A methionine lies among the glutamates of a β-strand in the target, a glyoxalase/bleomycin resistance protein/dioxygenase superfamily protein from Paenisporosarcina sp. OV554, offering a greasy foothold in polar surroundings. An 81-residue minibinder is modelled against this strand and its neighbours. All structures and binding outcomes here come from computation, and none from measurement.

Target sequence: MVAKKKLNNQSDFQLTNNIAIGVTNYENALKFYETILGMKNVQTMENETKFSISSTTFFIENNSANQVFFEFAVEDFKSAKKLLVENGCVITKEYKDTSVIIADPYGLRFHLFEVKKN

Starting binder: MPRTEEEAEELIERALREYYARVWGDRDVEVEVLEIEARRENGILMIIWAEVEVELSNGEPQYARYTFRNNRLVGAQRLYV

Modelled complex:
Amino acid sequence: MVAKKKLNNQSDFQLTNNIAIGVTNYENALKFYETILGMKNVQTMENETKFSISSTTFFIENNSANQVFFEFAVEDFKSAKKLLVENGCVITKEYKDTSVIIADPYGLRFHLFEVKKN
Amino acid sequence: MPRTEEEAEELIERALREYYARVWGDRDVEVEVLEIEARRENGILMIIWAEVEVELSNGEPQYARYTFRNNRLVGAQRLYV
């Protein structure tokens, strides 16, 4: 039988509902997200606050730079990491063989991790 | 209060299980302590921070540095790694 379609070598990237934002003015940022954007404060800690709005979770991180991080899940991490690097992405941090922080060539930063199959 | 590295890891794990249950609504996390910084004071390990992998019940790994004060969890930072 002829193949039903071309083999798809691209990994399926699933965007999660988690977004992290590093901010340089933590207390002022918390006020902004809660009182101006109307996010619900779930838990405040010294360097991280969890907010929710609709079905999205935001983690506001007290940090030395303002940066936004999205999060993608994949089933084949090794192949996805190779594909991203071959297409201009840079690994900016690596934890174990299953989790990295990626910077793409267009300004997006994200956590990439391998989802367990079940 | 912990006097050994093993006891410090158990304290960290217990604190994180309580944190994830309360804040993340996930009572079935798996905790792997990757690195600890602590200072010994009067025979007690006073944890300063721990780097930890927490695996959520859905399989998602969470990597963060957790800050402790007086051996209680007071902070988390997941993105400056």

In the starting model, binder Y19 rests on that methionine, target M45, while the binder's fourth strand runs alongside target E46 and E48. Each trial makes substitutions in the current lead, the best binder so far, and is judged against it.

## Trial 1: Y80D

Problem: A colleague expects Y80D to bind more poorly than the starting design. Do the predictions agree?

Solution: Yes, predicted binding is weaker. Binder Y80, in the terminal loop, has no lasting contact with the target, yet with aspartate there the binder cannot be placed reliably. The contacts do not explain this. The starting design remains the current lead.

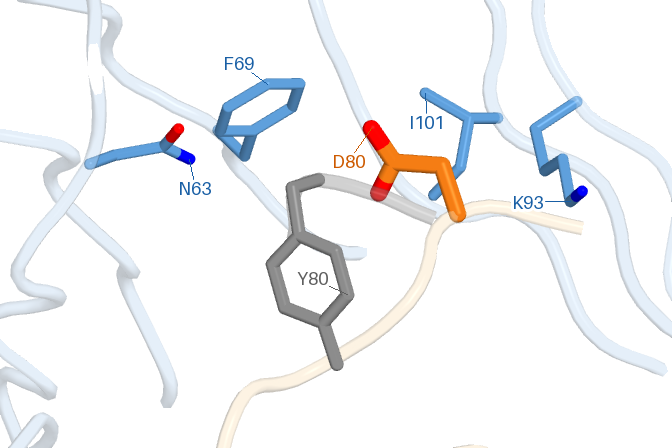
Y80D overlaid on the earlier pose near target N63, F69, K93 and I101, with the old side chain gray, the new one orange and target residues blue. Here and below, any dashes link polar atoms that lie close in one sampled model; some don't hold up in repeat predictions, and the text doesn't count them.

## Trial 2: E13R+Y19L+E60S

Problem: If E13R+Y19L+E60S were the only difference from the current lead, would predicted binding stay the same?

Solution: No, it would decrease. In the binder's first helix, E13 makes no steady contact and Y19 leans on target M45. On its third strand, E60 touches target F113 and hydrogen-bonds to N18. The variant's pose is uncertain, and no single substitution can be blamed. All are dropped.

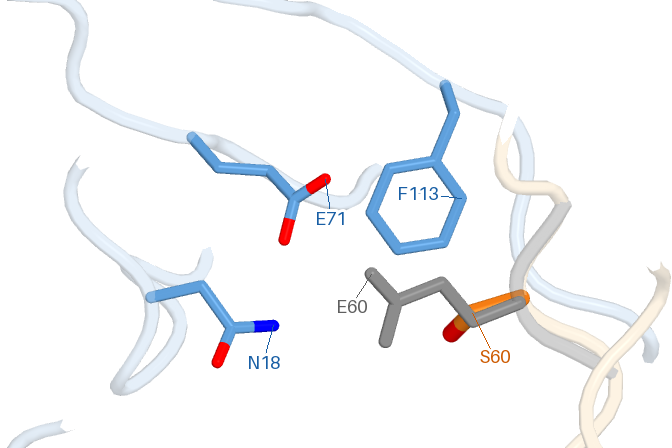
E60S overlaid on the earlier pose beside target N18, E71 and F113.

## Trial 3: E60Y

Problem: Is the modelled interaction likely to be reinforced by E60Y?

Solution: Yes, likely reinforced. Binder E60 sits close to the like charge of target E71. Tyrosine gives up the hydrogen bond to target N18 but lies against T16, F113 and V115, so relief of repulsion and a broader nonpolar surface probably both help. Binder Y63 also gains target H111, and binder Y80 takes over target A20 from binder L79. E60Y joins the current lead.

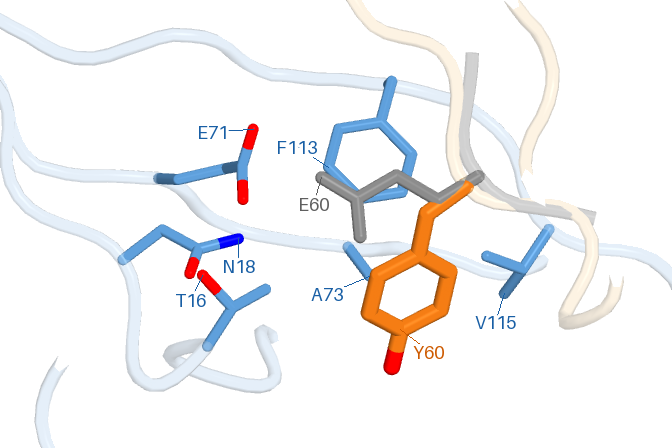
E60Y among target T16, N18, E71, F113 and V115.

## Trial 4: Y63D

Problem: Does the Y63D variant lose predicted affinity?

Solution: Yes, a great deal. Binder Y63, on the third strand, nestles against target Y95, S99 and H111. With aspartate, no dependable pose emerges. In this version of the binder, a short, charged side chain apparently cannot replace the ring's packing. Y63 stays.

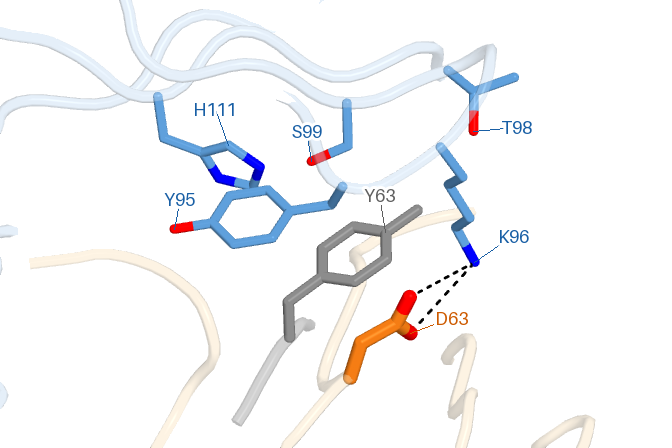
Y63D near target Y95, S99 and H111.

## Trial 5: Y63D+Y80F

Problem: Say whether Y63D+Y80F hurts or helps predicted binding.

Solution: It hurts badly. Binder Y80 now sits among target A20, F69, I101 and H111, hydrogen-bonding to E71 and H111 in a way phenylalanine cannot. The pose is again unresolved, but Y63D does that alone, so the effect of Y80F is unclear. The current lead stands.

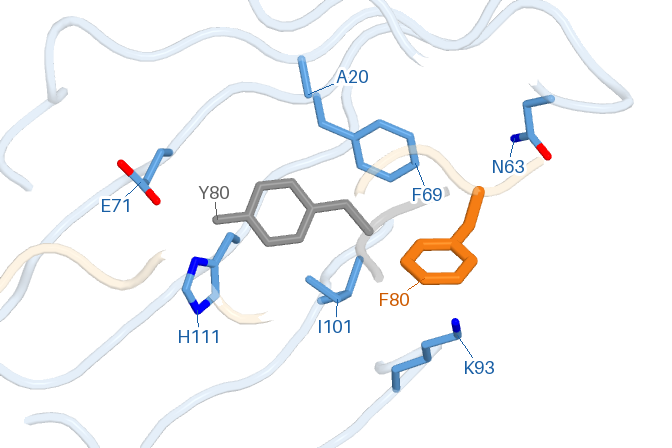
Y80F overlaid on the earlier pose among target A20, F69, E71, I101 and H111.

## Trial 6: A76G

Problem: Could A76G boost the binder's computed affinity?

Solution: No, it stays about level. Binder A76, on the fourth strand, touches target M45 and E48 and pairs its backbone with E46 and E48. Glycine loses the packing but keeps the pairing, and binder R78 adds a backbone hydrogen bond to target E48. The main chain seems to matter more than the methyl group. A76 is retained.

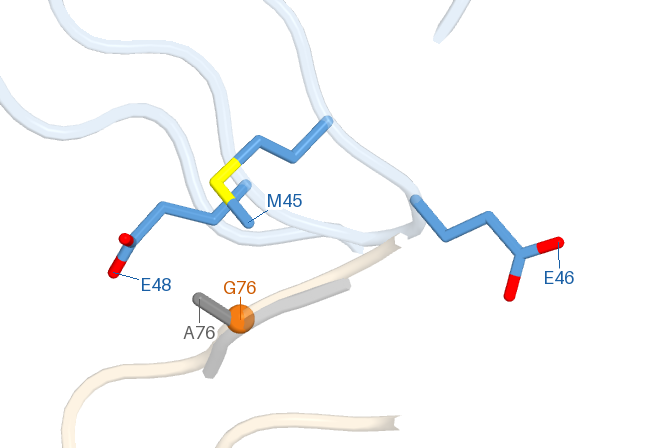
A76G beside target M45, E46 and E48.

## Trial 7: R78V

Problem: My colleague thinks R78V binds more poorly than the current lead. Is that the prediction?

Solution: Yes, far more poorly. From the fourth strand, binder R78 lies against target F59 and forms salt bridges with E48 and E61. The valine variant finds no convincing placement, presumably because it lacks both the reach and the charge this acidic patch suits. R78 stays.

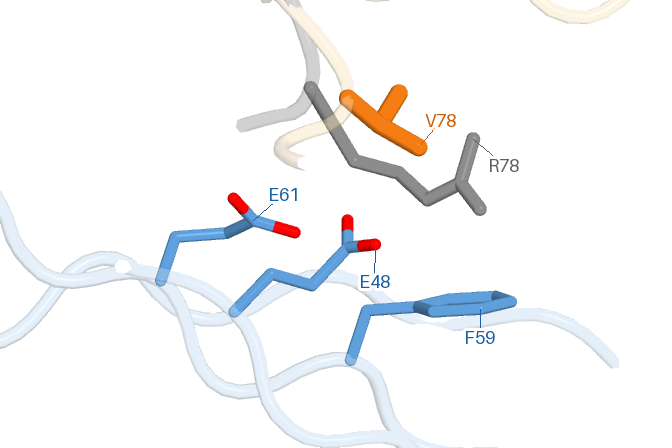
R78V overlaid on the earlier pose facing target E48, F59 and E61.

## Trial 8: P61I+Y63D+Y80F

Problem: With P61I+Y63D+Y80F as the only difference, would predicted binding remain the same?

Solution: No, it would increase. The pose shifts, with binder I61 touching target F113 as the proline did. Binder D63 keeps contact with target Y95 and hydrogen-bonds to S99 and H111, while binder F80 moves to target K93. Binder Y19 gains a hydrogen bond to target E48, and binder R22 loses its bond to target Q43.

Only P61I separates this variant from trial 5, so it makes the difference in this background. Isoleucine suits β-strands and restores the backbone NH that proline lacks, which may let the third strand settle so that aspartate fits. All three substitutions enter the current lead.

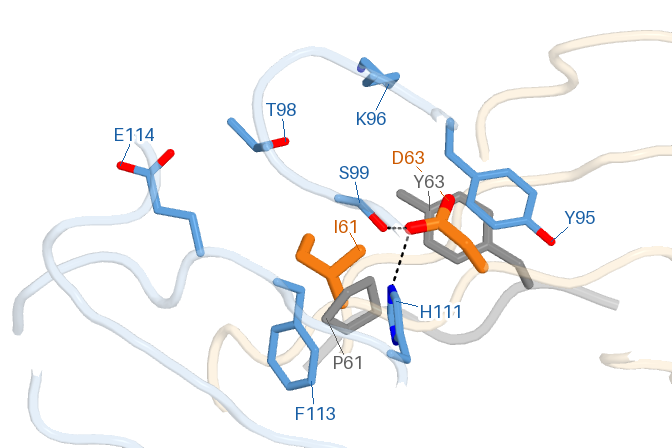
P61I and Y63D near target Y95, S99, H111 and F113.

## Trial 9: L56I

Problem: Is L56I likely to strengthen the modelled interaction?

Solution: No, it is likely to undermine it severely. Neither side chain at this second-strand position steadily touches the target. Elsewhere, contacts come and go: binder R78, for instance, leaves target F69 and gains a salt bridge to E48. These exchanges do not clearly account for so large a drop. L56 stays.

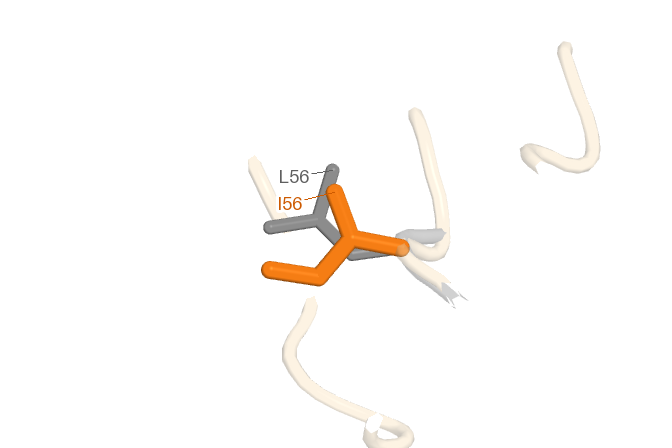
L56I, with no target residue close enough to draw.

## Trial 10: A64K

Problem: Does A64K cost the binder predicted affinity?

Solution: No, it gains affinity. Binder A64, on the third strand, only grazes target Y95. Lysine forms a salt bridge with target E48, plausibly helping by bringing more positive charge to the acidic patch. The pose shifts, binder R22 regains target Q43, and binder E55 replaces E32 as the partner of target K96. A64K is carried forward.

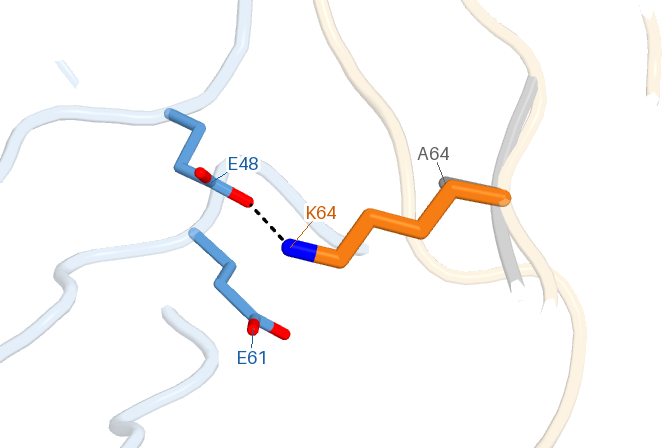
A64K near target E48 and E61, with the old binder overlaid on the new pose.

## Trial 11: F80L

Problem: Does F80L help or hurt in the model?

Solution: It hurts predicted binding greatly. Binder F80 rests against target K93, whereas leucine merely brushes target N63 and S64. Binder V81 also loses its backbone hydrogen bonds to target T92 and R109. A flat ring may be what holds the binder's tail in place. F80 stays.

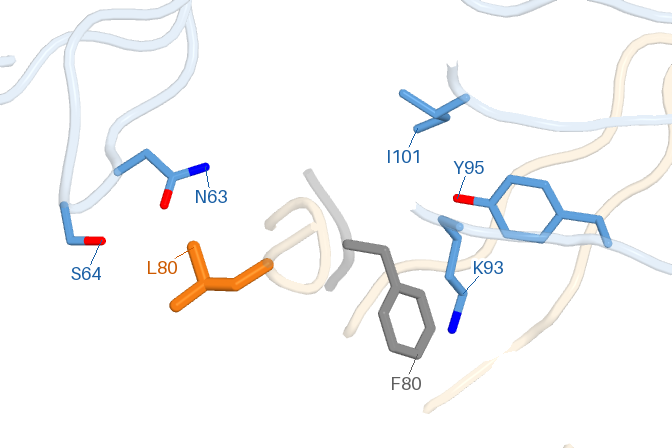
F80L near target N63, S64 and K93.

## Trial 12: V74R

Problem: Might V74R raise predicted affinity?

Solution: No, it likely reduces it. Valine and arginine at this fourth-strand position both pair their backbone with target E46, and the new charge finds no salt bridge. Binder L73 gains contact with target M45, so the contacts do not explain the decline. Valine's preference for strands may count. V74 stays.

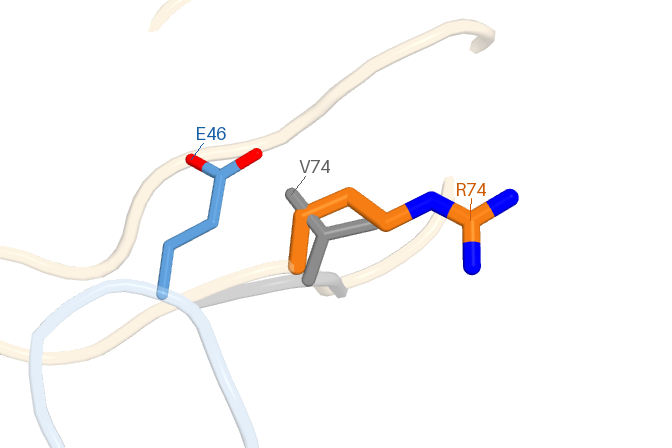
V74R beside target E46.

## Trial 13: A21P+V29A

Problem: A colleague suspects that A21P+V29A weakens binding. What does the model say?

Solution: It predicts stronger binding. Binder position 21 is in the first helix and position 29 in a loop, and neither holds a steady target contact before or after. The benefit may come through the binder's own shape, and cannot be assigned to either substitution. Both join the current lead.

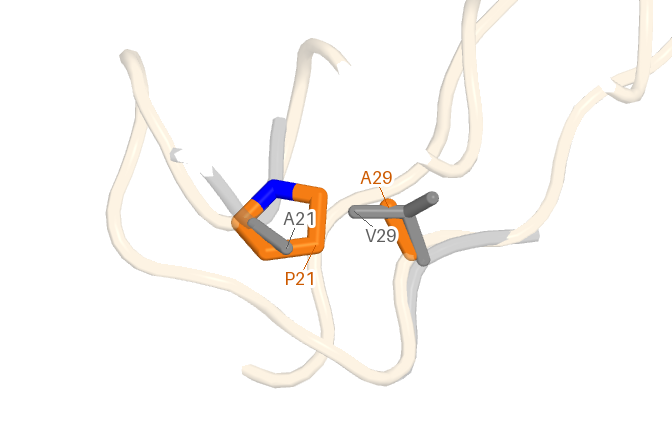
A21P and V29A, with no target residue near enough to show.

## Trial 14: V23L+A76H+R78T

Problem: Would V23L+A76H+R78T leave predicted binding unchanged?

Solution: No, it would fall sharply. Binder V23, in the first helix, engages target K50 and F59. Binder A76 meets target E46 and E48, and binder R78 meets target E61, F69 and H111. The variant adopts another pose, in which none of the new residues keeps steady contact. Losing the arginine is a plausible cause, given trial 7, but is not isolated here. The set is dropped.

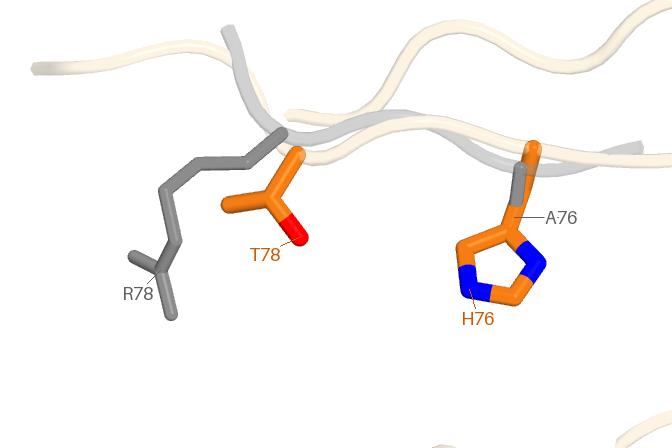
R78T and A76H, with the old binder overlaid on the new pose and no target residue close enough to draw.

## Trial 15: S57Q+Q62L

Problem: Is S57Q+Q62L likely to reinforce the computed interaction?

Solution: No, it likely weakens it greatly. Binder loop position 57 skims target K116, and third-strand position 62 skims target Y95, both before and after. Despite some new contacts elsewhere, binder R78 loses target F69 and H111, and binder V81 loses target R109. The harm may therefore be indirect. Neither substitution is kept.

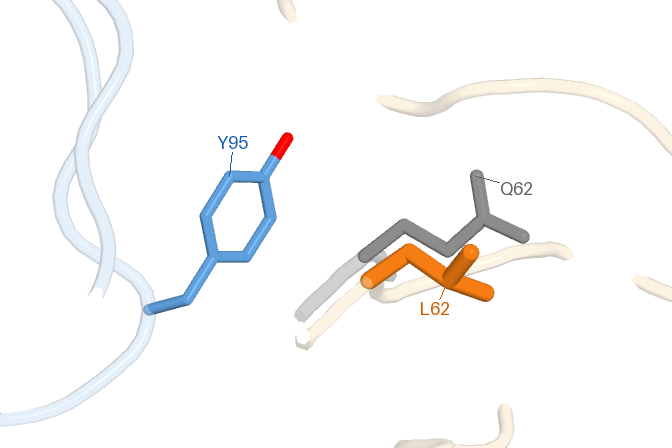
Q62L near target Y95.

## Trial 16: E53H

Problem: Is the E53H variant predicted to lose affinity?

Solution: Yes, heavily. Binder E53, on the second strand, only fringes target Y95 and K96. Histidine presses against that lysine and the pose shifts. Binder E32 gains a salt bridge to target K96, but binder E55 loses its bridges to target K96 and K116, and binder Y19 its hydrogen bond to target E48. Negative charge probably suits this lysine-bearing edge better. E53 stays.

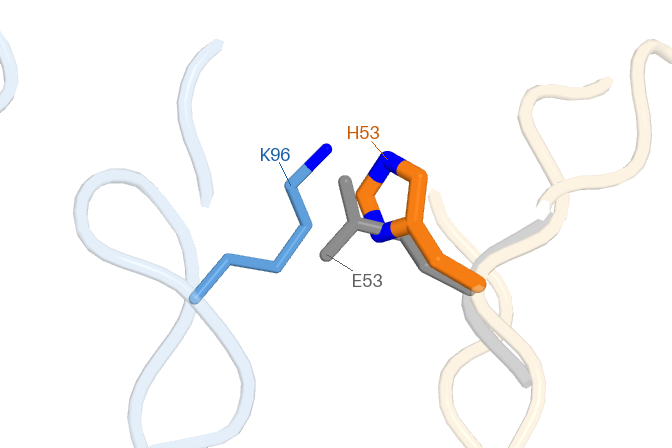
E53H beside target K96, with the old binder overlaid on the new pose.

## Trial 17: E30P

Problem: Say whether E30P helps or hurts modelled binding.

Solution: It hurts severely. Binder E30, on the first strand, makes only glancing contact with target K116, yet the proline variant has no trustworthy pose. Proline removes a charge and a backbone NH, and may distort the strand. E30 stays.

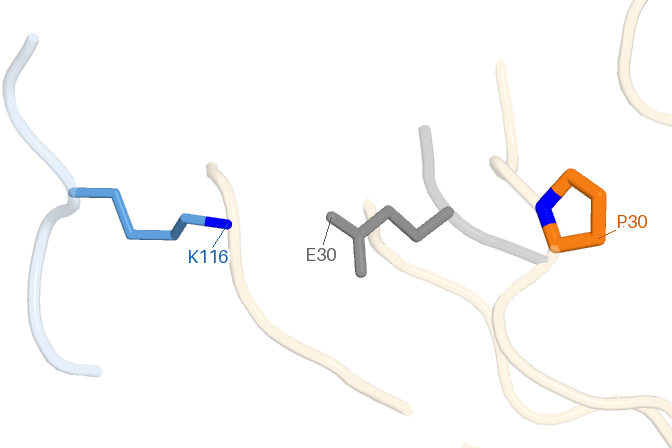
E30P overlaid on the earlier pose near target K116.

## Trial 18: A76M

Problem: Could A76M improve predicted affinity?

Solution: No, it likely lowers it. Methionine still touches target E48 and makes a backbone hydrogen bond there, but alanine's pairing with target E46 disappears. The pose shifts, and binder N58 lets go of target F113 and K116. Since glycine was tolerated in an earlier lead, bulk seems to be the difficulty. A76 stays.

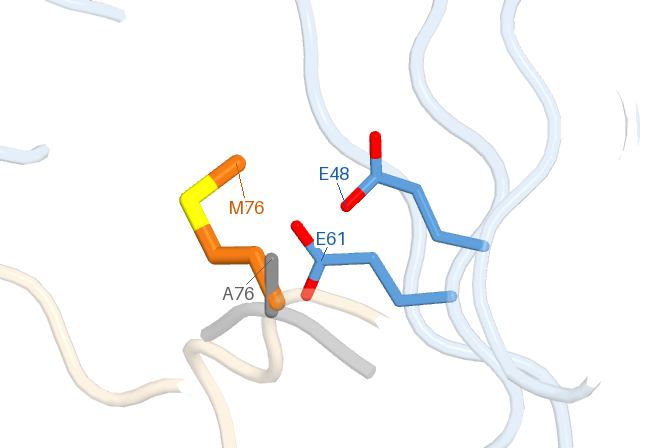
A76M near target E48 and E61, with the old binder overlaid on the new pose.

## Trial 19: R22K+R69D+R78N

Problem: My colleague expects R22K+R69D+R78N to bind more poorly. Is that borne out in the model?

Solution: Yes, predicted binding is far weaker, and the placement becomes unreliable. In the current lead, binder R22 hydrogen-bonds to target Q43, while binder R69 and R78 form salt bridges with target E46 and E61, respectively. Stripping positive charge from opposite these glutamates probably hurts, though the individual effects cannot be separated. The current lead stands.

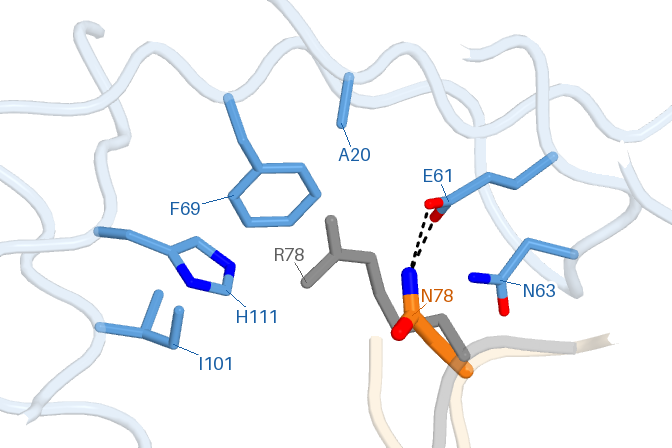
R78N among target E61, F69 and H111.

## What this target wants

The best design comes from trial 13 and carries A21P+V29A+E60Y+P61I+Y63D+A64K+Y80F. Its interface is modelled with confidence, and its predicted binding is far better than that of the starting design.

Final binder: MPRTEEEAEELIERALREYYPRVWGDRDAEVEVLEIEARRENGILMIIWAEVEVELSNGYIQDKRYTFRNNRLVGAQRLFV

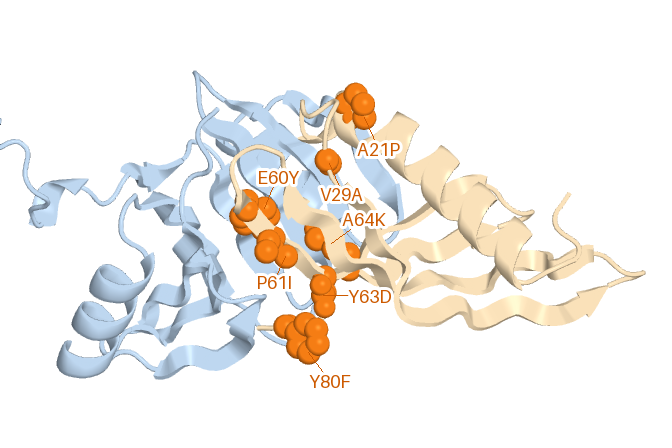
The whole final complex, with the target pale blue, the binder pale orange and side chains that differ from the start as orange spheres.

The predictions favor positive side chains opposite target E46, E48 and E61, supplied by binder K64, R69 and R78. They also favor backbone pairing with target E46, with valine at binder position 74 and a small residue at 76. Toward target K96 and K116, they favor acidic residues, here binder E53 and E55.

Packing completes the modelled interface: binder Y60 against target H111 and F113, binder I61 against target Y95, K96 and S99, and an aromatic ring at binder position 80 against target K93. From the helix, binder Y19 covers target M45, while binder V23 and W24 meet target F59.

The predictions argue against replacing binder R78, adding bulk at position 76, putting proline at 30, or using aspartate at 63 while proline remains at 61. Even a conservative substitution away from the target, such as L56I, can be costly in the model.